Biochemist: The target is translation initiation factor IF-1, with this sequence: MSQNKDLERTGIVVESLPNIMFRVKLEPVSGQEEGEEILTYLSGKMRLHRIRVLVGDKVLLELEPYGGKARIIKRL

The binder is a nanobody that starts as: QVQLQESGGGLVAAGGSLRLSCAASGNTKNVNRYGWYRQAPGKERELVASIFLKTITRYADSVKGRFTISRDNAKNTVYLAMASLKPEDTAVYYCAAIVIRVSASGSGPGSQERYWGQGTQVTVSS

Predicted complex (target, then binder):
């Protein structure tokens, strides 16, 4: 009950953006030749613990589909 | 920033089908999601369907099972396939692109900015 795998994605950070945002290229889903790119931001927990994310890092994302937001919750 | 152009509207008999298209241009890399809204005469504009990524969709209860939103990333185009149309579906249909902006006082997402197309009329005759 503590996890919703349908709302988690992994991907590679491809661009660091202002205001602690990042563009992430997602791993492709079934039926796609390449993954989509989305805008993401660090979770509050990661910011509180001062976790740095750099271009090239693999990250775990939590999606908020109806709000269109994607949050980086872990550096992998 | 983002320009949207709808097409595919028209007059159709009840029970019929239409497919709306929304061509997006401009700074589309910052769009988090797209949506279709509609506005009937005398009513407020309402969400019909939204799409986040290619696979995460939401529908108004009134159109579930009849309408399908999809997108073609190569063409920067969003579609609304409408089937089993009813007279109450008559409205101007608007495409929207939703961009999330970071708040001025902090990090992370703040406000959302919506960009609208000019709309396309769908009229369903009984």
């Amino acid at each position: 009950m503590s996890q919703n795998k349908d709302l988690e994605r992994t991907g590679i950070v491809v661009e660091s953006l202002p205001n602690i945002m990042f563009r992430v290229k997602l791993e492709p889903v079934s039926g796609q030749e390449e993954g989509e790119e989305i805008l993401t931001y660090l979770s509050g927990k990661m910011r509180l613990h001062r976790i740095r994310v750099l271009v090239g890092d693999k990250v775990l994302l939590e999606l908020e589909p109806y709000g269109g937001k994607a949050r980086i919750i872990k550096r992998l | 920033q983002v320009q949207l152009q709808e097409s595919g509207g028209g007059l159709v008999a009840a029970g019929g089908s239409l497919r709306l298209s929304c061509a997006a241009s401009g700074n589309t890399k910052n769009v988090n999601r797209y949506g279709w809204y509609r506005q009937a005469p005398g009513k407020e504009r309402e969400l019909v369907a939204s799409i986040f990524l290619k696979t995460i969709t939401r529908y108004a209860d009134s159109v579930k099972g009849r309408f399908t939103i999809s997108r073609d990333n190569a063409k920067n185009t969003v579609y609304l396939a409408m089937a089993s149309l009813k007279p109450e579906d008559t409205a101007v249909y608007y495409c929207a692109a939703i961009v999330i902006r970071v708040s001025a006082s902090g990090s992370g997402p703040g406000s959302q900015e919506r960009y609208w197309g000019q709309g396309t009329q769908v009229t369903v005759s009984s």

Every structure and outcome here is a computed prediction, and none comes from a binding measurement.

What does the mutant R33K/L53N do?

Structural biologist: It is predicted to destabilize the complex. In the parent sequence, meaning the best design so far, Arg33 of the binder's CDR1 loop lies against target Tyr66 and hydrogen-bonds to its backbone. Leu53 in CDR2 rests on target Leu26, Glu36 and Ile38. The mutant cannot be placed reliably. Polar asparagine may suit that largely hydrophobic patch poorly, but either replacement could be responsible, and neither is kept.

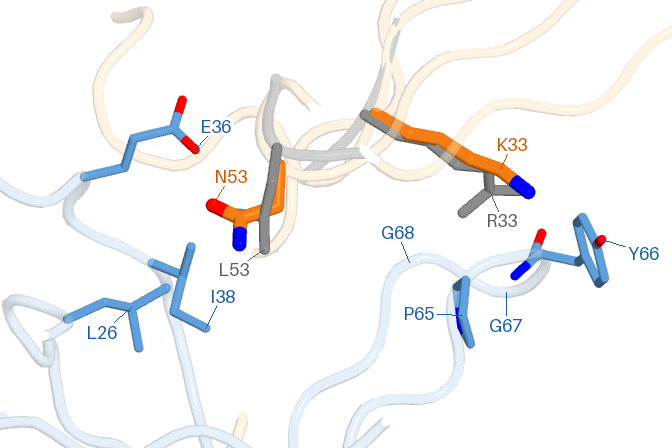
R33K/L53N overlaid on the parent pose near target Leu26, Ile38 and Tyr66, with old side chains gray, new ones orange and target residues blue. Only one of the repeated predictions is pictured each time, with dashes for its possible hydrogen bonds; the description keeps to bonds found in a majority of the models.

Biochemist: What about F52N, in CDR2?

Structural biologist: Destabilization is predicted, so Phe52 stays. Its ring contacts target Leu63, Pro65 and Gly68, while the mutant has no dependable binding mode. A small amide probably cannot cover that nonpolar surface.

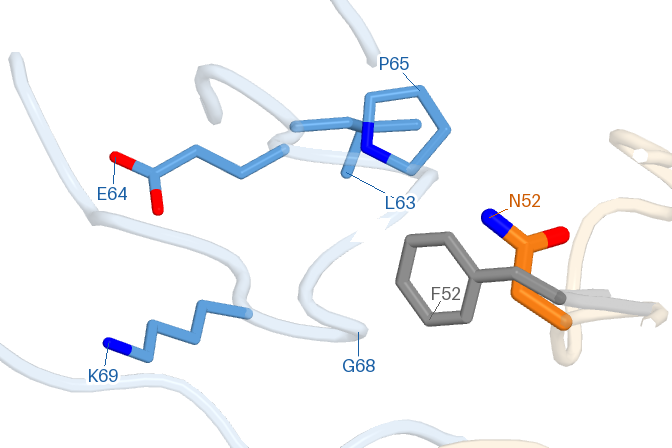
F52N overlaid on the parent pose, beside target Leu63, Pro65 and Gly68.

Biochemist: And F52R/T55R, in the same loop?

Structural biologist: This pair is also predicted to destabilize the complex and is dropped. Binder Thr55 only grazes target Arg9, so I suspect that trading the Phe52 ring for a charge matters more. The mutant's position is too uncertain to confirm that.

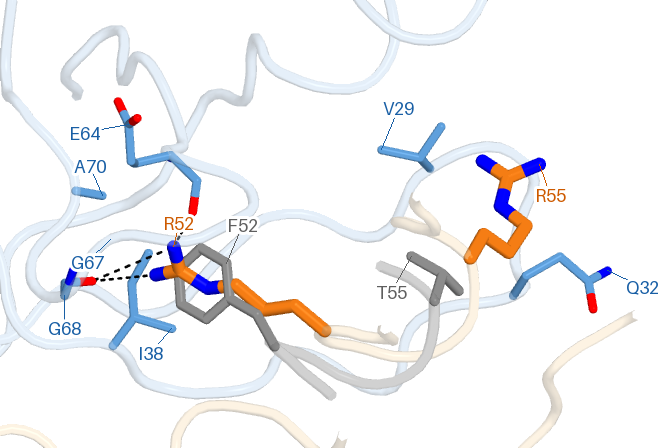
F52R/T55R with target Gln32, Ile38, Glu64 and Gly68.

Biochemist: How does L53K/I100Y fare?

Structural biologist: The predicted complex is less stable, and the parent sequence stands. Lysine puts a charge where binder Leu53 meets hydrophobic side chains, and tyrosine replaces Ile100 of CDR3, which just reaches target Gly68 and Lys69. With no trustworthy pose, I cannot separate their effects.

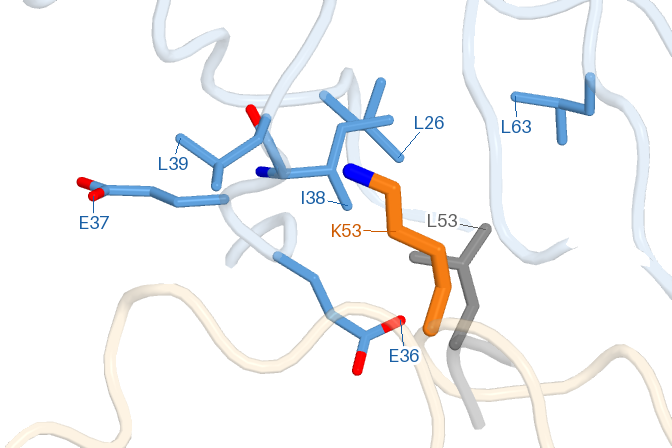
L53K overlaid on the parent pose, near target Leu26, Glu36 and Ile38.

Biochemist: What happens with K29V/R58V?

Structural biologist: Predicted stability is about the same, so neither is adopted. In CDR1, Val29 removes a positive charge near target Arg23 but makes no lasting contact. In CDR2, Val58 touches target Tyr66 as the arginine does. Binder Arg33 gains a hydrogen bond to the target's Glu64 backbone, while binder Phe52 and Ile56 lose contact with target Pro65. These changes may cancel.

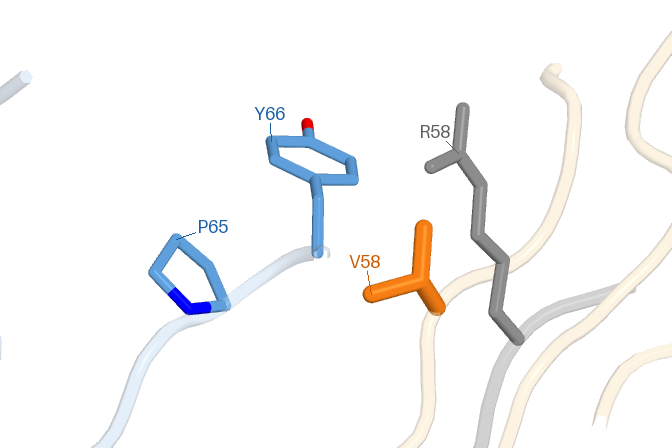
R58V beside target Pro65 and Tyr66.

Biochemist: What does S107F do in CDR3?

Structural biologist: It leaves predicted stability essentially unchanged. Binder Ser107 skims target Asn19 and Arg47, whereas phenylalanine settles against target Ile20 and Arg47. Binder Lys29 also no longer sits close to target Arg23. The contacts do not explain the lack of benefit, and serine stays.

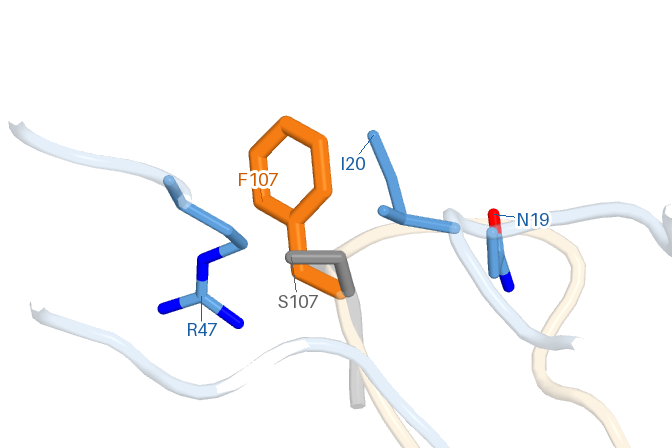
S107F with target Asn19, Ile20 and Arg47.

Biochemist: And N32H, in CDR1?

Structural biologist: The prediction is neutral, so Asn32 remains. Histidine preserves its contact with target Gly68, including the hydrogen bond to the backbone. The backbones of binder Gly106 and Gly108 gain hydrogen bonds to target Asn19. Perhaps offsetting that, binder Arg33 and Lys54 lose theirs to target Tyr66 and Glu36, and binder Phe52 leaves target Pro65.

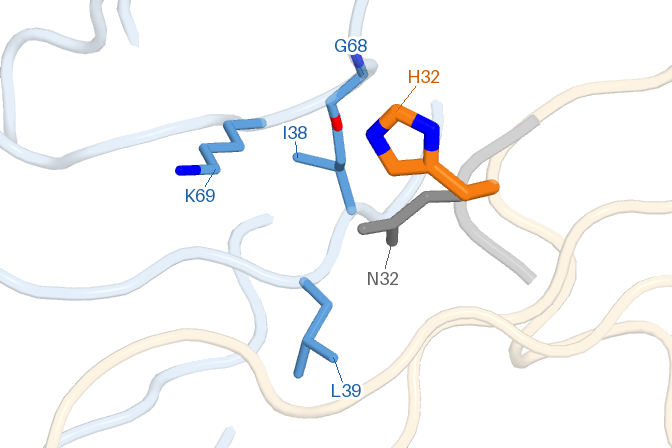
N32H near target Ile38, Leu39 and Gly68.

Biochemist: What comes of L53F?

Structural biologist: It is predicted to destabilize the complex and is set aside. Leucine fits against target Leu26, Glu36 and Ile38, but phenylalanine yields no convincing arrangement. Both are hydrophobic, so size or shape probably matters here.

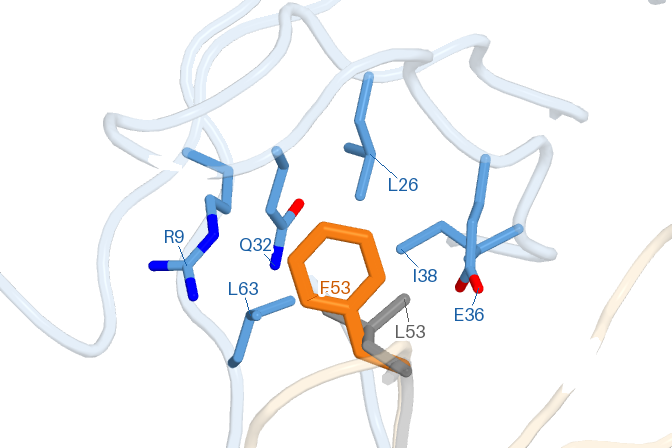
L53F among target Leu26, Glu36, Ile38 and Leu63.

Biochemist: How about K29E/N32L?

Structural biologist: A less stable complex is predicted, and neither carries forward. Glutamate might be expected to suit target Arg23, but leucine cannot reproduce the side-chain hydrogen bond from binder Asn32 to target Gly68. That is only a possible cause, since the replacements come together and the mutant's placement is unresolved.

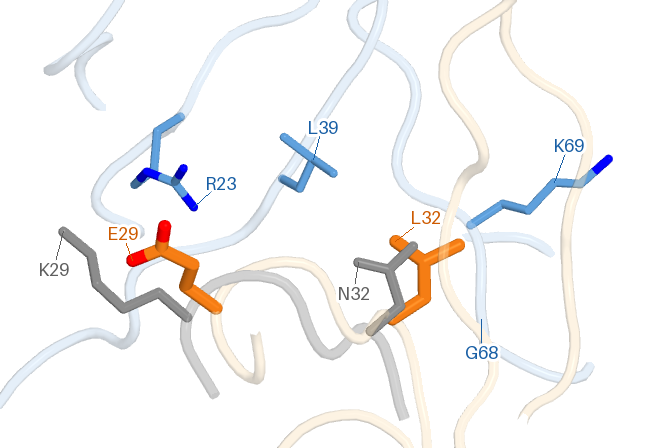
K29E/N32L with target Arg23, Leu39 and Gly68.

Biochemist: And R58K/S107N?

Structural biologist: They are predicted neither to stabilize nor to destabilize the complex appreciably, so the parent sequence holds. Binder Lys58 still leans on target Tyr66, and Asn107, like serine, hardly reaches target Arg47. The Tyr66 contact evidently does not require arginine.

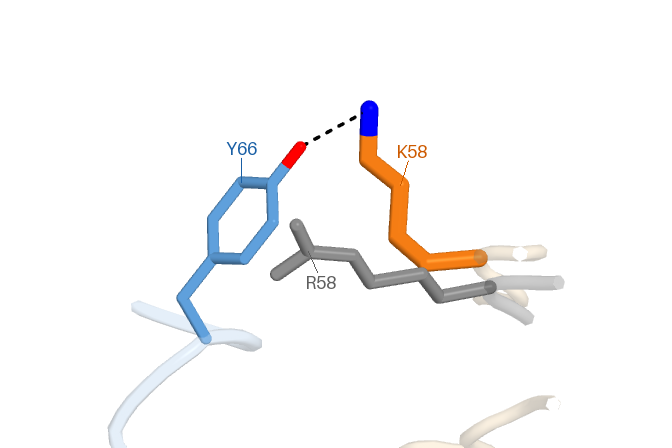
R58K beside target Tyr66.

Biochemist: What does K29R/K54S do?

Structural biologist: It is predicted to stabilize the complex and becomes the parent sequence. Binder Arg29 remains near the like charge of target Arg23, but now lies against that residue and forms salt bridges with target Glu15 and Glu37. Its longer reach and broad guanidinium group may allow this. In CDR2, Ser54 keeps the backbone hydrogen bond to target Glu36 and also bonds to it through its hydroxyl. Binder Asn32 gains contact with target Ile38 too. Either replacement could supply the benefit.

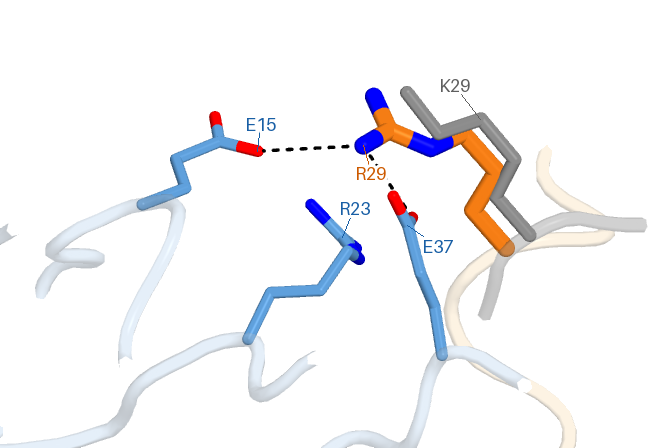
K29R with target Glu15, Arg23 and Glu37.

Biochemist: From there, what about R29Y?

Structural biologist: The prediction is destabilizing, so Arg29 is retained. Tyrosine still rests on target Arg23, and its backbone hydrogen-bonds to that residue, but the salt bridges disappear. Contacts made by CDR3 also shift. The likeliest reading is that packing cannot replace charge pairing with target Glu15 and Glu37.

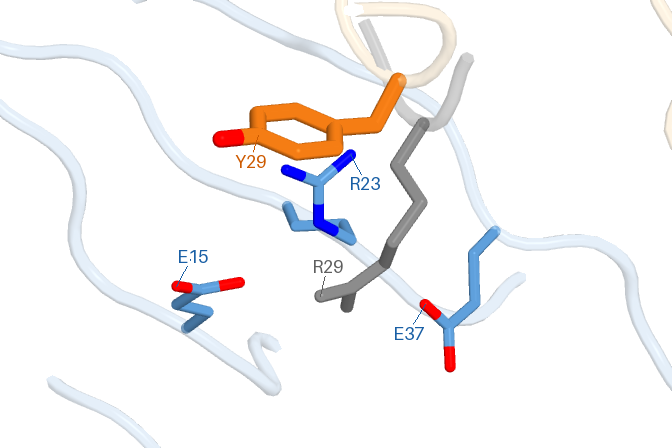
R29Y with target Glu15, Arg23 and Glu37.

Biochemist: How does I100F fare?

Structural biologist: This replacement is predicted to stabilize the complex and joins the parent sequence. By now binder Ile100 contacts target Gly68 and Lys69. Phenylalanine spreads over Met21, Leu39, Thr40, Tyr41 and Lys69 on the target's strands, and its flat ring probably covers that surface better. Binder Phe52 also reaches target Lys69, and the binder's Ser107 backbone hydrogen-bonds to target Arg47. The earlier tyrosine at position 100 comes paired with L53K, so it says little about rings here.

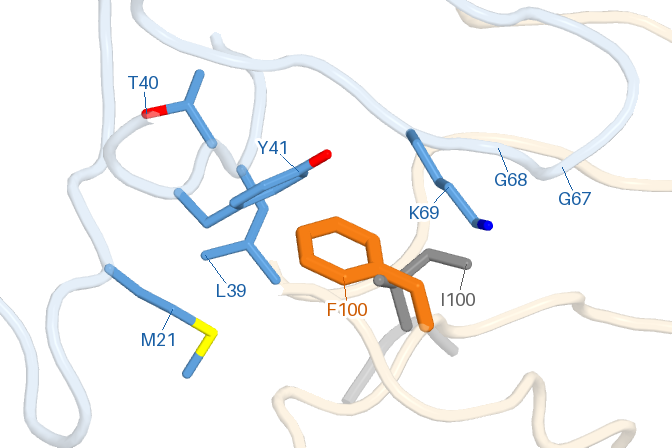
I100F with target Met21, Leu39, Thr40, Tyr41 and Lys69.

Biochemist: What happens with N30G/R58P?

Structural biologist: Together they are predicted to destabilize the complex, and both are discarded. Asn30 in CDR1 hydrogen-bonds to target Arg23 and sits against Leu39, whereas glycine loses the bond and most of that contact. Binder Pro58 scarcely meets target Tyr66 and may strain its own backbone. Binder Leu53 regains contact with target Leu26 and Glu36, apparently without making up the difference.

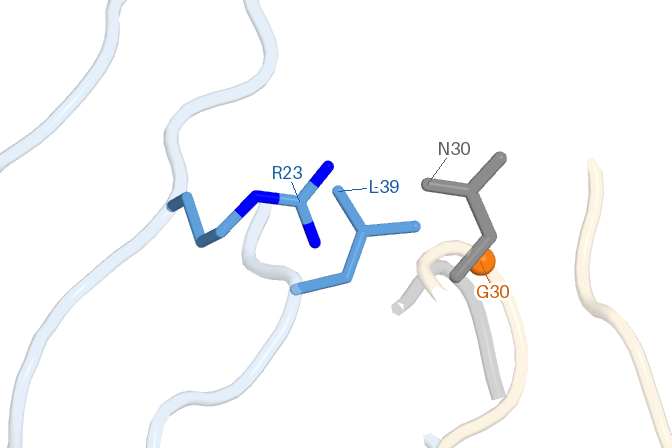
N30G beside target Arg23 and Leu39.

Biochemist: And F52Y/G110P?

Structural biologist: A more stable complex is predicted, and both carry forward. Binder Tyr52 keeps the ring's contacts, adds target Glu64 and hydrogen-bonds to the backbone of target Lys69. In CDR3, Gly110 has no persistent partner, while proline lies against target Tyr41 and Lys69 and may stiffen the loop. Binder Val102 gains a backbone hydrogen bond to target Asn19 and contact with Tyr41, although binder Ser107 loses its bond to target Arg47 and binder Pro109 leaves Tyr41. I cannot divide the credit between the replacements.

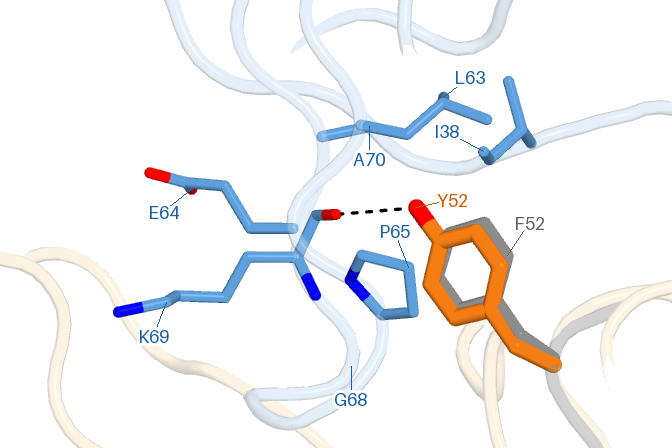
F52Y with target Ile38, Leu63, Glu64, Pro65 and Lys69.

Biochemist: What does R33K/G106Q do?

Structural biologist: It is predicted to stabilize the complex, giving a new parent sequence. Binder Lys33 gives up arginine's packing against target Tyr66 but keeps the Gly68 contact, and hydrogen-bonds to the backbone of Pro65 as well as Tyr66. Its compact ammonium group may suit those carbonyls. In CDR3, Gln106 loses glycine's backbone hydrogen bond to target Arg47 and only brushes it. The contacts point toward lysine, but no mutant isolates it.

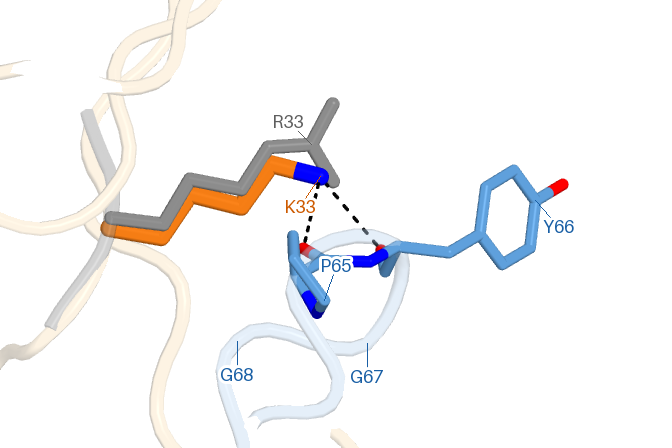
R33K beside target Pro65, Tyr66, Gly67 and Gly68.

Biochemist: How about T55G/G108R?

Structural biologist: It is predicted to destabilize the complex severely and is rejected. Binder Thr55 only grazes target Gln32, and Gly108 in CDR3 makes no consistent contact, so lost contacts do not explain it. The mutant has no reliable pose. Adding or removing glycine might change the loops' shapes, but that is conjecture.

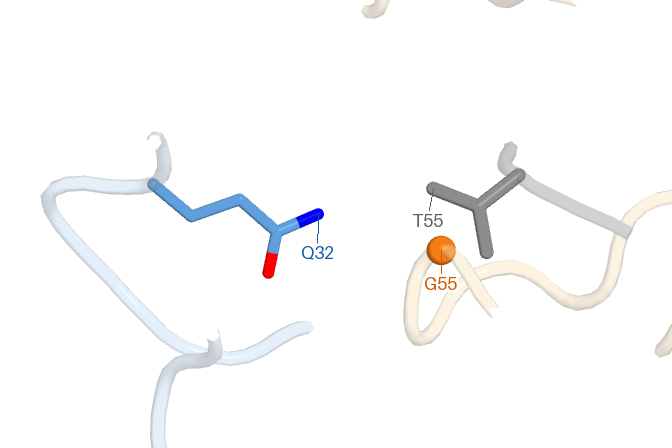
T55G near target Gln32.

Biochemist: Which design is best overall?

Structural biologist: The one carrying K29R/R33K/F52Y/K54S/I100F/G106Q/G110P. It is predicted to form a far more stable complex than the starting nanobody, with a confidently modelled interface. Its sequence is: QVQLQESGGGLVAAGGSLRLSCAASGNTRNVNKYGWYRQAPGKERELVASIYLSTITRYADSVKGRFTISRDNAKNTVYLAMASLKPEDTAVYYCAAIVFRVSASQSGPPSQERYWGQGTQVTVSS

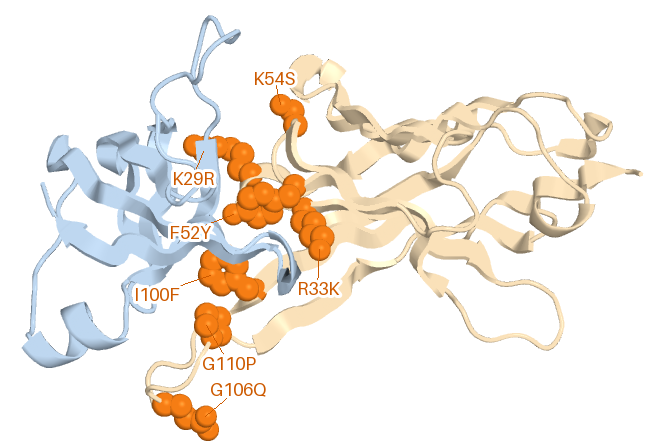
The whole final complex, with the target pale blue, the binder pale orange and side chains that differ from the start as orange spheres.

Biochemist: So what does this target want from a binder?

Structural biologist: The predictions favor aromatic rings at binder positions 52 and 100: tyrosine against target Ile38 and the stretch from Leu63 to Lys69, and phenylalanine over target Met21, Leu39 and Tyr41. The binder's smaller nonpolar Leu53, Ile56, Val102 and Pro110 extend that packing.

Around it, they favor well-placed polar groups. Binder Arg29 pairs with target Glu15 and Glu37, and binder Asn30 bonds to target Arg23. The binder's Asn32 and Lys33 engage the target's backbone, while its Ser54 and framework Asn73 bond to target Glu36.

They argue against removing the ring at binder position 52, putting phenylalanine at 53 or exchanging Arg29 for tyrosine. More tentatively, because the evidence comes from paired replacements, they disfavor stripping the hydrogen-bonding side chains from 30 and 32, or introducing Gly55, Pro58 or Arg108. Extra contact alone, as with Phe107, need not improve predicted stability.